# Mutating a nanobody against an extradiol dioxygenase

The target was an extradiol ring-cleavage dioxygenase from Actinomycetota, or possibly one domain of it: MSLDRFNPDLAVHRLVQELKRDRILREEFERDPAAVAERSGLSAAEVAAIRGRDFKALFELGMHPFLLGQLSRLIFGTTEGTATSAAAEALVASLRGEDAPAS

The starting nanobody, numbered sequentially along its chain: QVQLVESGGGLVQAGGSLRLSCAASGITGIIIPQGWYRQAPGKERELVAGILIVIGRTYYADSVKGRFTISRDNAKNTVYLQMNSLKPEDTAVYYCAAYILSPDDTFYWGQGTQVTVSS

Predicted starting complex, target first:
């Protein structure tokens, strides 16, 4: 697989970087990730994938693999004791093509 | 503590081969991707090759495709980079990198191993 299948201009890549450096935006994202994604100019396919926690779809849209893990943590938040394991379970299940786990 | 330890670097003639290893230890989460970056003098660090651990999907920079092969030994948490047909342009410090989904939520980097390809 070539790195050129990854789309460097994919809007979710920009959103992840913005979320990492803007605590207020990150808190809003944790509360309603799809709403933040939509107003940040992400495509309908990206917004739907974020709403559904469909990390496989994001990967197939061209999201860089090193950013998928970061996104899962951003969706599940960093303040709850179980958020990391929930993020890990959702990411792994989605990449394997399993049904989306219950949140 | 998470540690990524590289080995296998060195000096080699153009056209030669080297195999790099990256052993991961102290893991307290799930490794999502693991792979290799490199940094040549005066250049920014660039991704060379990686593997998305959960599904075994590999990916390569165009400059190394067909010459480098990444593989993983899951039992040892070790990733290998087989580098064939080496060129002087491949001269760089090679860094192992991983993103580990854990409470710390960060990229982990090795200390780097020098690869020098003489013309």
């Amino acid at each position: 697989m070539s790195l050129d299948r990854f789309n460097p201009d994919l809007a979710v890549h920009r959103l992840v970087q913005e979320l990492k450096r803007d605590r207020i935006l990150r808190e809003e994202f944790e509360r309603d990730p799809a709403a933040v994604a939509e107003r940040s100019g992400l495509s309908a396919a990206e917004v739907a994938a974020i709403r559904g926690r469909d990390f496989k779809a994001l990967f197939e849209l061209g999201m860089h693999p090193f950013l998928l893990g970061q996104l899962s943590r951003l969706i599940f938040g960093t303040t709850e004791g179980t958020a990391t394991s929930a993020a890990a379970e959702a990411l792994v299940a989605s990449l394997r093509g399993e049904d989306a786990p219950a949140s | 503590q998470v540690q990524l330890v590289e080995s296998g670097g060195g000096l080699v003639q153009a056209g030669g081969s080297l195999r790099l290893s990256c052993a991961a230890s102290g893991i307290t989460g799930i490794i999502i991707p693991q792979g290799w970056y490199r940094q040549a003098p005066g250049k920014e660090r660039e991704l060379v090759a990686g593997i998305l651990i959960v599904i075994g999907r590999t990916y390569y920079a165009d400059s190394v495709k067909g010459r480098f092969t990444i593989s993983r030994d899951n039992a040892k948490n070790t990733v290998y980079l087989q580098m064939n047909s080496l060129k002087p342009e491949d001269t760089a410090v090679y860094y192992c990198a991983a993103y580990i989904l854990s409470p710390d939520d960060t990229f982990y980097w090795g200390q780097g191993t020098q690869v020098t390809v003489s013309s």

All structures and binding effects here were computed rather than measured, and they may be mistaken.

## 1. V54G/I55W/Y59D

Our model estimated that V54G/I55W/Y59D diminished binding. In the nanobody's CDR2 loop, V54 had rested on target V92 and R96, I55 on target L95, and Y59 among target M1, L3, F6, P65 and F66. The mutant could not be placed reliably, but trading an aromatic ring for a charge in such greasy surroundings was one plausible cost.

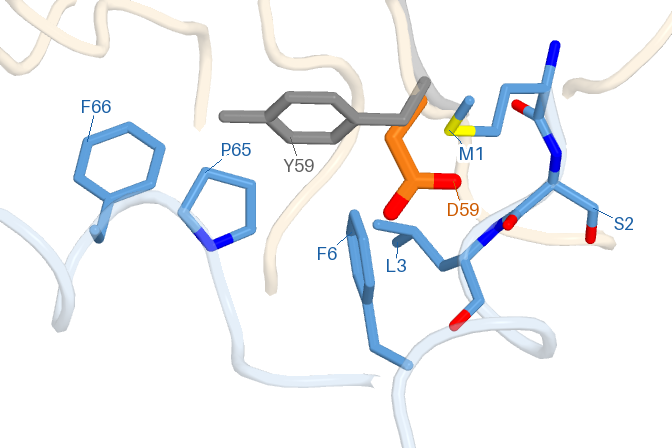
Y59D overlaid on the earlier pose, with the old side chain gray, the new one orange, and target residues including L3, F6 and F66 blue. Here and below, any dashes link polar atoms that lie close in one sampled model; the description keeps to bonds found in a majority of the models.

## 2. P33K/Y59L/Y99F/S102N

For P33K/Y59L/Y99F/S102N, the model reported impaired binding. Besides replacing Y59, this changed CDR1's P33, which had sat against target P65 and F66. In CDR3, Y99 had lain on target G69 and Q70, and S102 had made a backbone hydrogen bond to target R73. No dependable pose emerged, though lysine may have been hard to bury beside F66.

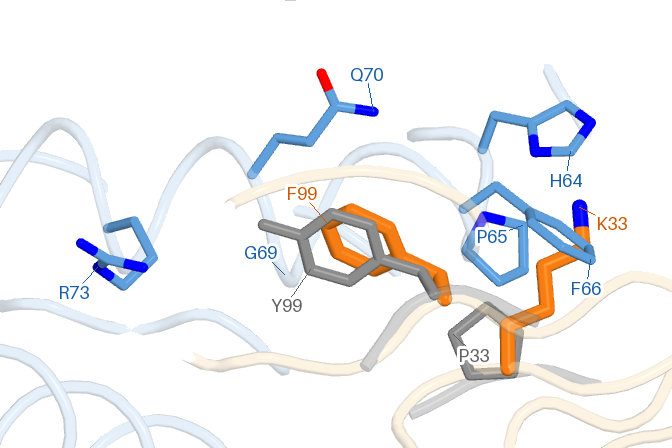
Y99F and P33K overlaid on the earlier pose, near target P65, F66, G69 and Q70.

## 3. P33R/Y59W/S102T/F107P

P33R/Y59W/S102T/F107P left predicted affinity compromised. The nanobody's P33, Y59 and F107 had all touched target F66, with F107 also reaching Q70 from CDR3. The new contacts were uncertain. A large cation at 33, a bulkier ring at 59 and a proline at 107 could each have disturbed the fit around F66.

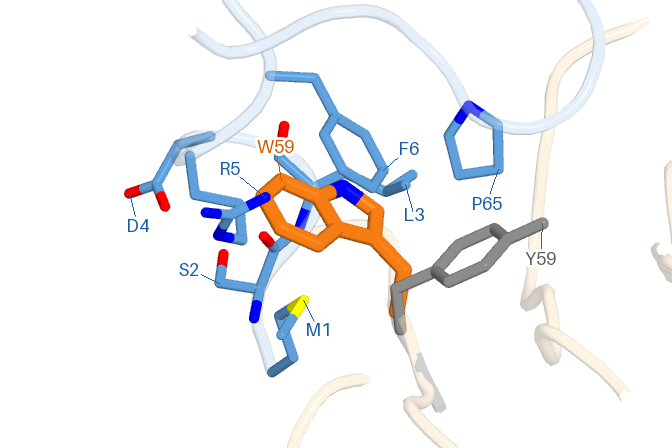
Y59W superimposed on the earlier pose, beside target M1, L3, F6 and P65.

## 4. I30V/S102Y/D105R

With the running best as the baseline, I30V/S102Y/D105R lowered computed affinity. CDR1's I30 had touched target V92, while CDR3's S102 and D105 had engaged target R73, the aspartate through a salt bridge. The model found no convincing arrangement for the mutant. Arginine at 105 may have turned attraction into repulsion, although the other mutations could have contributed.

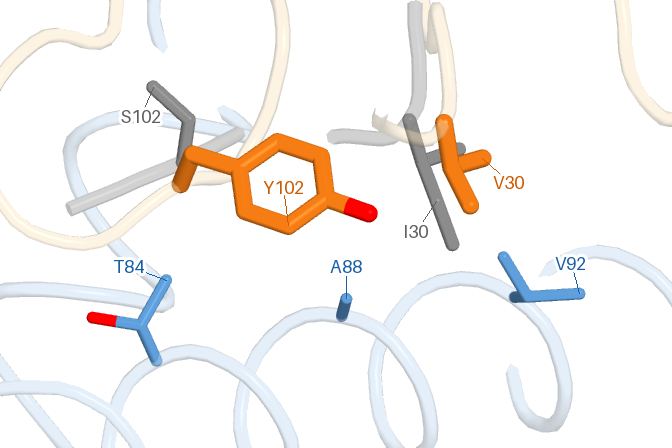
I30V and S102Y with target T84, A88 and V92.

## 5. P33E/R57N/D105Y

After P33E/R57N/D105Y, predicted affinity was reduced. CDR2's R57 had leaned on target M1 and F59, near the like charge of target R5. Asparagine removed that charge but offered less reach, tyrosine at 105 could not form a salt bridge, and glutamate at 33 brought charge to a nonpolar contact. Without a trustworthy pose, these remained only possible causes.

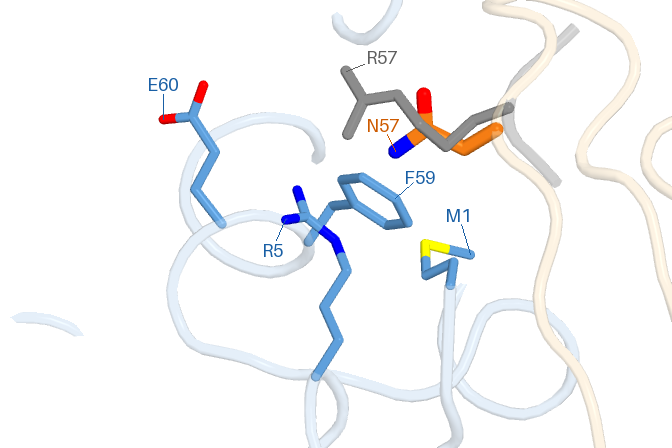
R57N with target M1, R5, F59 and E60.

## 6. Y59R/A97V/S102N/F107N

For Y59R/A97V/S102N/F107N, the direction of modelled binding was downward. Target F66 had been surrounded by nanobody side chains, including Y59, F107 and the small A97 at the base of CDR3. Where the mutant would sit was unclear, but replacing both aromatic rings with polar groups probably weakened that hydrophobic enclosure.

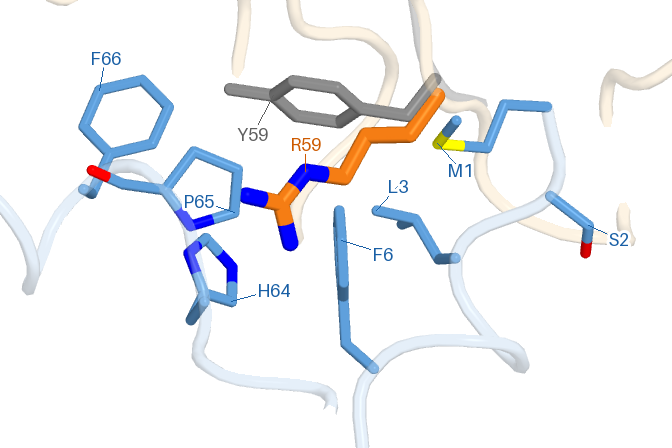
Y59R laid onto the earlier pose, near target L3, F6, P65 and F66.

## 7. P33D/V54P/D104G/D105K

Our model estimated that P33D/V54P/D104G/D105K weakened binding. The nanobody's V54 had contacted target V92 and R96, while D104 had only grazed target R73. With no reliable structure, chemistry suggested the new charges as suspects: aspartate at 33 near target P65 and F66, and lysine at 105 where an acid had paired with R73.

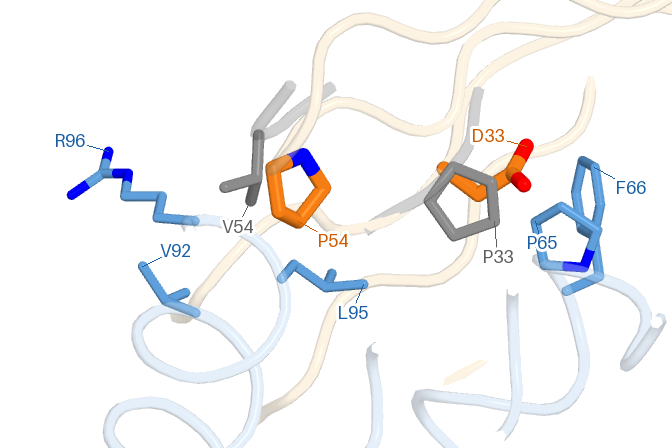
V54P and P33D overlaid on the earlier pose, with target P65, F66, V92, L95 and R96.

## 8. I32V/I55Q/Y59H

The model's output for I32V/I55Q/Y59H was impaired binding. CDR1's I32 and CDR2's I55 had met L91 and L95, respectively, on one face of a target helix. The mutant's placement was unresolved. Each mutation, including histidine at 59, made a side chain smaller or more polar, so lost hydrophobic contact seemed a reasonable explanation.

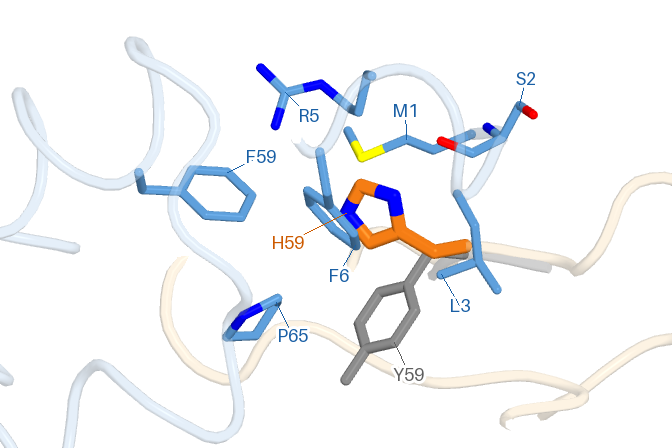
Y59H superimposed on the earlier pose, near target M1, L3, F6 and P65.

## 9. V54M/D104N/F107M

V54M/D104N/F107M was predicted to compromise affinity. Flexible methionines replaced the compact V54, against target V92 and R96, and the flat F107, against target F66 and Q70. D104 had hardly touched the target. Holding methionines in place may have carried a cost, but there was no credible pose to check this against.

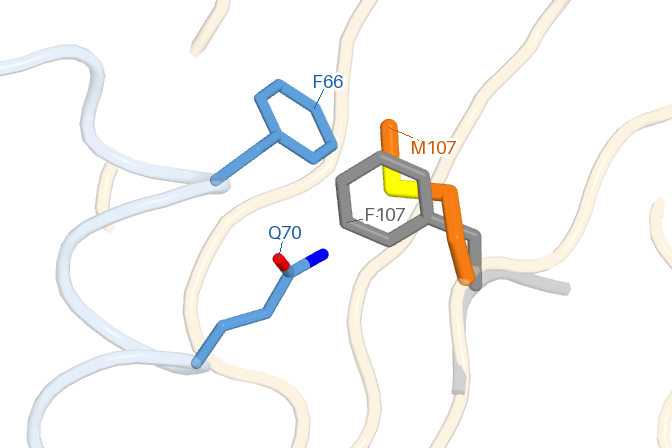
F107M with target F66 and Q70.

## 10. A98P/Y99G/L101I

Relative to the running best, A98P/Y99G/L101I lowered expected affinity. In CDR3, A98 had brushed target F66, Y99 had covered target G69 and Q70, and L101 had rested on target R73, A87 and A88. The new geometry was uncertain, but deleting the ring and putting proline beside glycine might have reshaped the loop. The starting nanobody remained the running best.

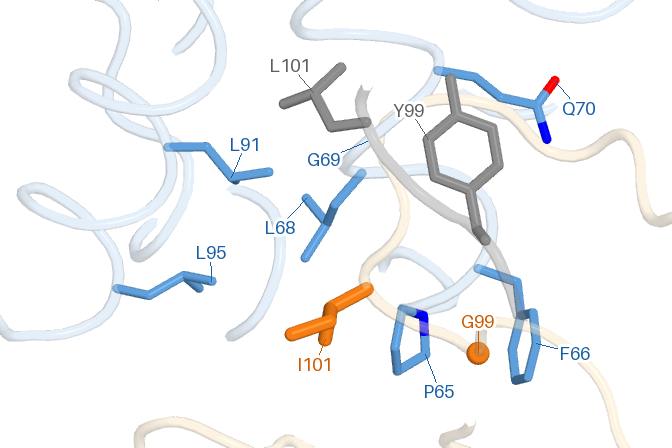
L101I and Y99G laid onto the earlier pose, near target F66, G69, Q70 and L91.

## 11. V54P/L101I/F107L

Predicted affinity improved after V54P/L101I/F107L. The nanobody's P54 kept valine's contact with target V92, added L95 and made a backbone hydrogen bond to R96. I101 held target R73 and A88 but let go of A87, and L107 kept target F66 while losing Q70. Elsewhere, the nanobody's I55 reached target R96 and its Y99 reached target F66.

These nonpolar swaps may have let the loops settle more snugly. V54P and L101I had each appeared in a losing mutant, so the accompanying mutations evidently mattered. All three were carried forward.

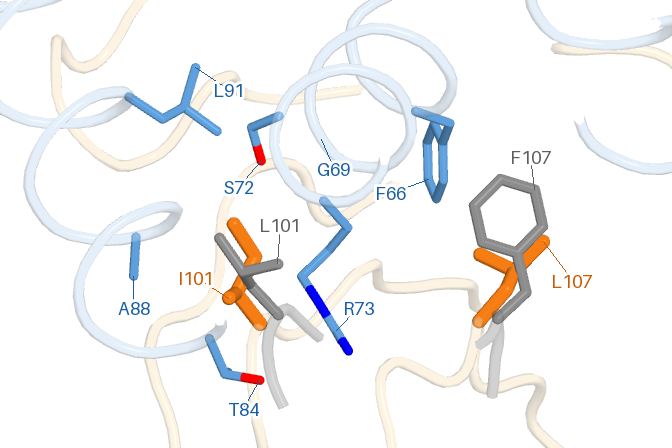
L101I and F107L with target F66, G69, R73 and A88.

## 12. I30T/Q34M/T106G

With I30T/Q34M/T106G, computed binding moved upward. In the running best, I30 had rested on target A88, whereas the smaller, more polar T30 only skimmed A88 and V92. Neither position 34 in CDR1 nor 106 in CDR3 touched the target consistently, before or after. The contacts did not explain the gain, and all three mutations joined the running best.

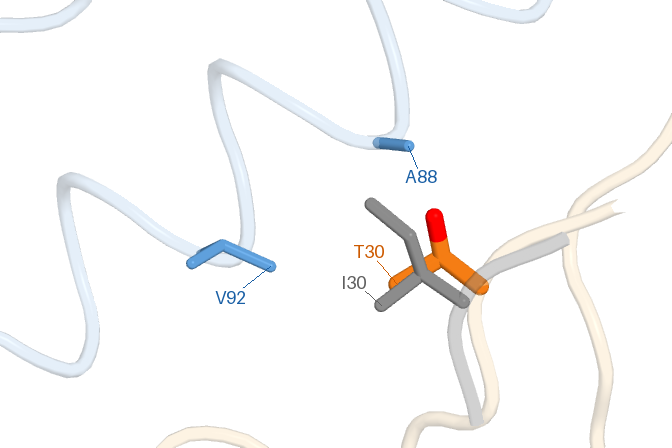
I30T with target A88 and V92.

## 13. I31L/P33N/R57E/D104G

Our model estimated that I31L/P33N/R57E/D104G boosted binding. The nanobody's N33 stayed against target F66 and hydrogen-bonded to the backbone of target P65, which proline's side chain could not do. E57 kept target F59 but lost arginine's contact with M1 and the salt bridge it had by then formed with target E60. G104 gained a backbone hydrogen bond to target R73, while neighboring D105 lost both its packing and its salt bridge there.

Position 31 still made no lasting contact, but the nanobody's T30, L52 and I101 picked up target A88, L68 and G69, respectively. The new hydrogen bonds and packing may have outweighed the lost salt bridges, though no single mutation could be credited. All four were kept.

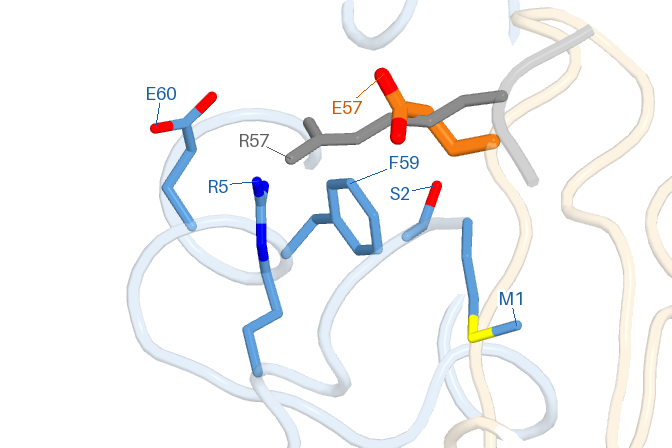
R57E with target M1, R5, F59 and E60.

## 14. I55G/I101L/L107P

For I55G/I101L/L107P, the model reported severely impaired binding. Glycine at 55 all but lost isoleucine's contact with target L95 and R96. L101 kept target R73 and A88 but exchanged G69 and T84 for A87, while P107 still touched target F66.

The pose shifted, and the nanobody's N33 and framework residue Y37 both came off F66. N33 also lost its hydrogen bond. New packing of N33 and L52 on target P65, and a salt bridge from E57 to target K56, apparently could not compensate.

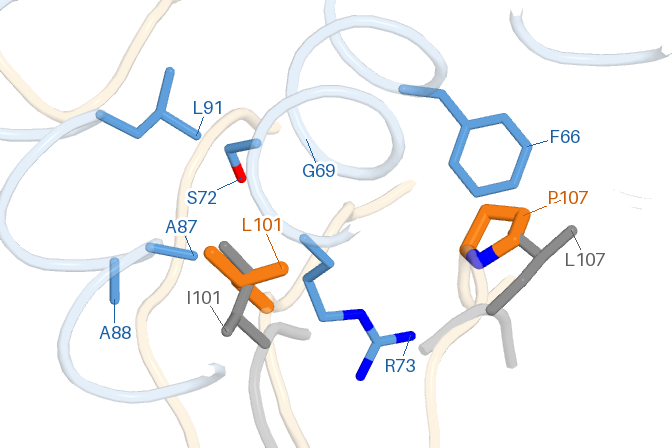
I101L and L107P with target F66, G69, R73, A87 and A88.

## 15. T30M/L52S/A97W/I101Q

T30M/L52S/A97W/I101Q left predicted affinity badly compromised. The nanobody's T30 had touched target A88, L52 had nestled among target F59, L68 and L95, and I101 had spanned target G69, R73, T84 and A88. The mutant could not be positioned with confidence. Polar residues at 52 and 101 probably sacrificed hydrophobic packing, and tryptophan may have been too large for alanine's place beside target F66.

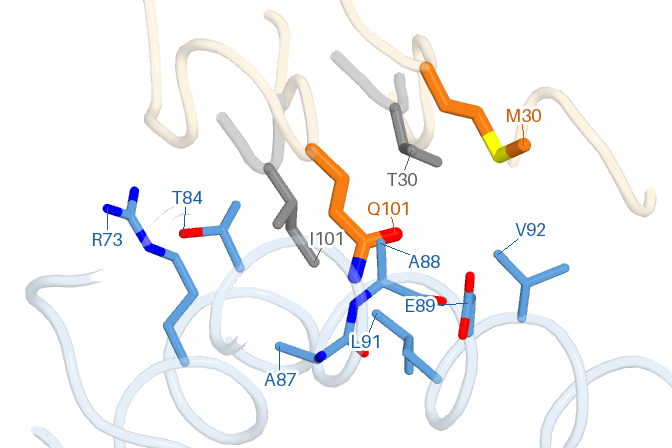
I101Q and T30M overlaid on the earlier pose, near target R73, T84, A88 and V92.

## 16. I32L/A98D/Y99V

Against the running best, I32L/A98D/Y99V sharply lowered modelled affinity. The nanobody's residue 32 moved from target L91 to A88, and D98 lost alanine's faint contact with target F66. V99 retained target F66 and Q70 but no longer covered G69, where glycine's lack of a side chain may have left room for a broad ring.

The pose also moved, separating the nanobody's L52 from target L68, E57 from target F59, and A97 from target F66. The damage thus seemed to spread beyond the mutated sites.

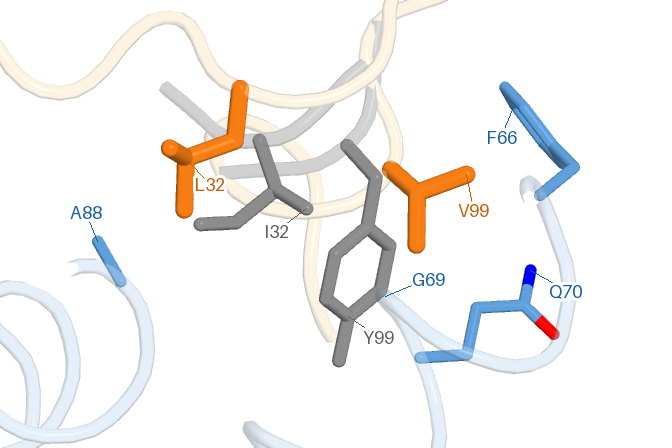
Y99V and I32L with target F66, G69, Q70 and A88, the old binder laid onto the new pose.

## 17. N33D/Y99R/G106H

With N33D/Y99R/G106H, predicted binding went steeply downward. The nanobody's N33 had hydrogen-bonded to the backbone of target P65, Y99 had covered target F66, G69 and Q70, and G106 had lightly brushed target R73. No reliable pose was found. Charged aspartate cannot donate a hydrogen bond as asparagine does, and both it and arginine at 99 may have been unwelcome beside F66.

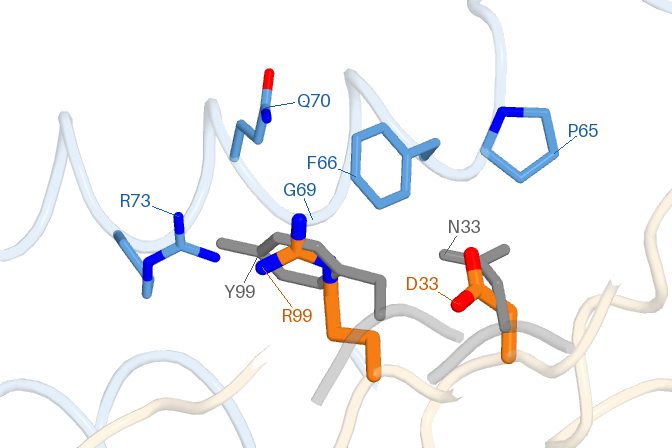
Y99R and N33D with target P65, F66, G69, Q70 and R73.

## What this target wants from a binder

The best design overall was mutant 13, carrying I30T/I31L/P33N/Q34M/V54P/R57E/L101I/D104G/T106G/F107L. It was predicted to bind far better than the starting nanobody, with moderate confidence in the modelled interface.

Its sequence: QVQLVESGGGLVQAGGSLRLSCAASGITGTLINMGWYRQAPGKERELVAGILIPIGETYYADSVKGRFTISRDNAKNTVYLQMNSLKPEDTAVYYCAAYIISPGDGLYWGQGTQVTVSS

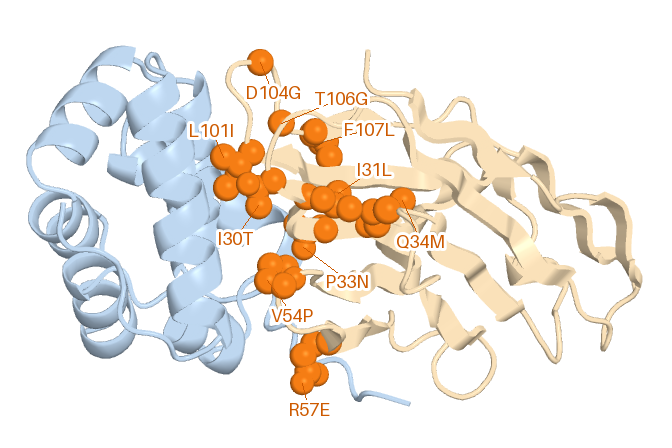
The final complex, with the target pale blue, the nanobody pale orange, and side chains that differ from the start as orange spheres.

Because mutations always came in groups, preferences at single positions were inferences. Around target F66, the predictions favored an uncharged enclosure: aromatic Y37 and Y99, small A97, aliphatic L107, and N33, whose neutral amide also bonded to the backbone of target P65.

Along the target helix from T84 to R96, they favored compact hydrophobic side chains, namely the nanobody's I32, L52, P54, I55 and I101. Target R73 was held by backbone hydrogen bonds from S102 and G104, without the original salt bridge. Toward the edge, the nanobody's T58 hydrogen-bonded to target S2, and its Y59 rested on target P65.

The predictions argued against a charge at nanobody position 33, a positive charge at 105, proline at 107, and polar residues or glycine in place of L52, I55 or I101. Every mutant that replaced Y59 or Y99 also fared worse. Overall, they favored keeping those tyrosines and pairing close nonpolar packing with hydrogen bonds involving the backbone.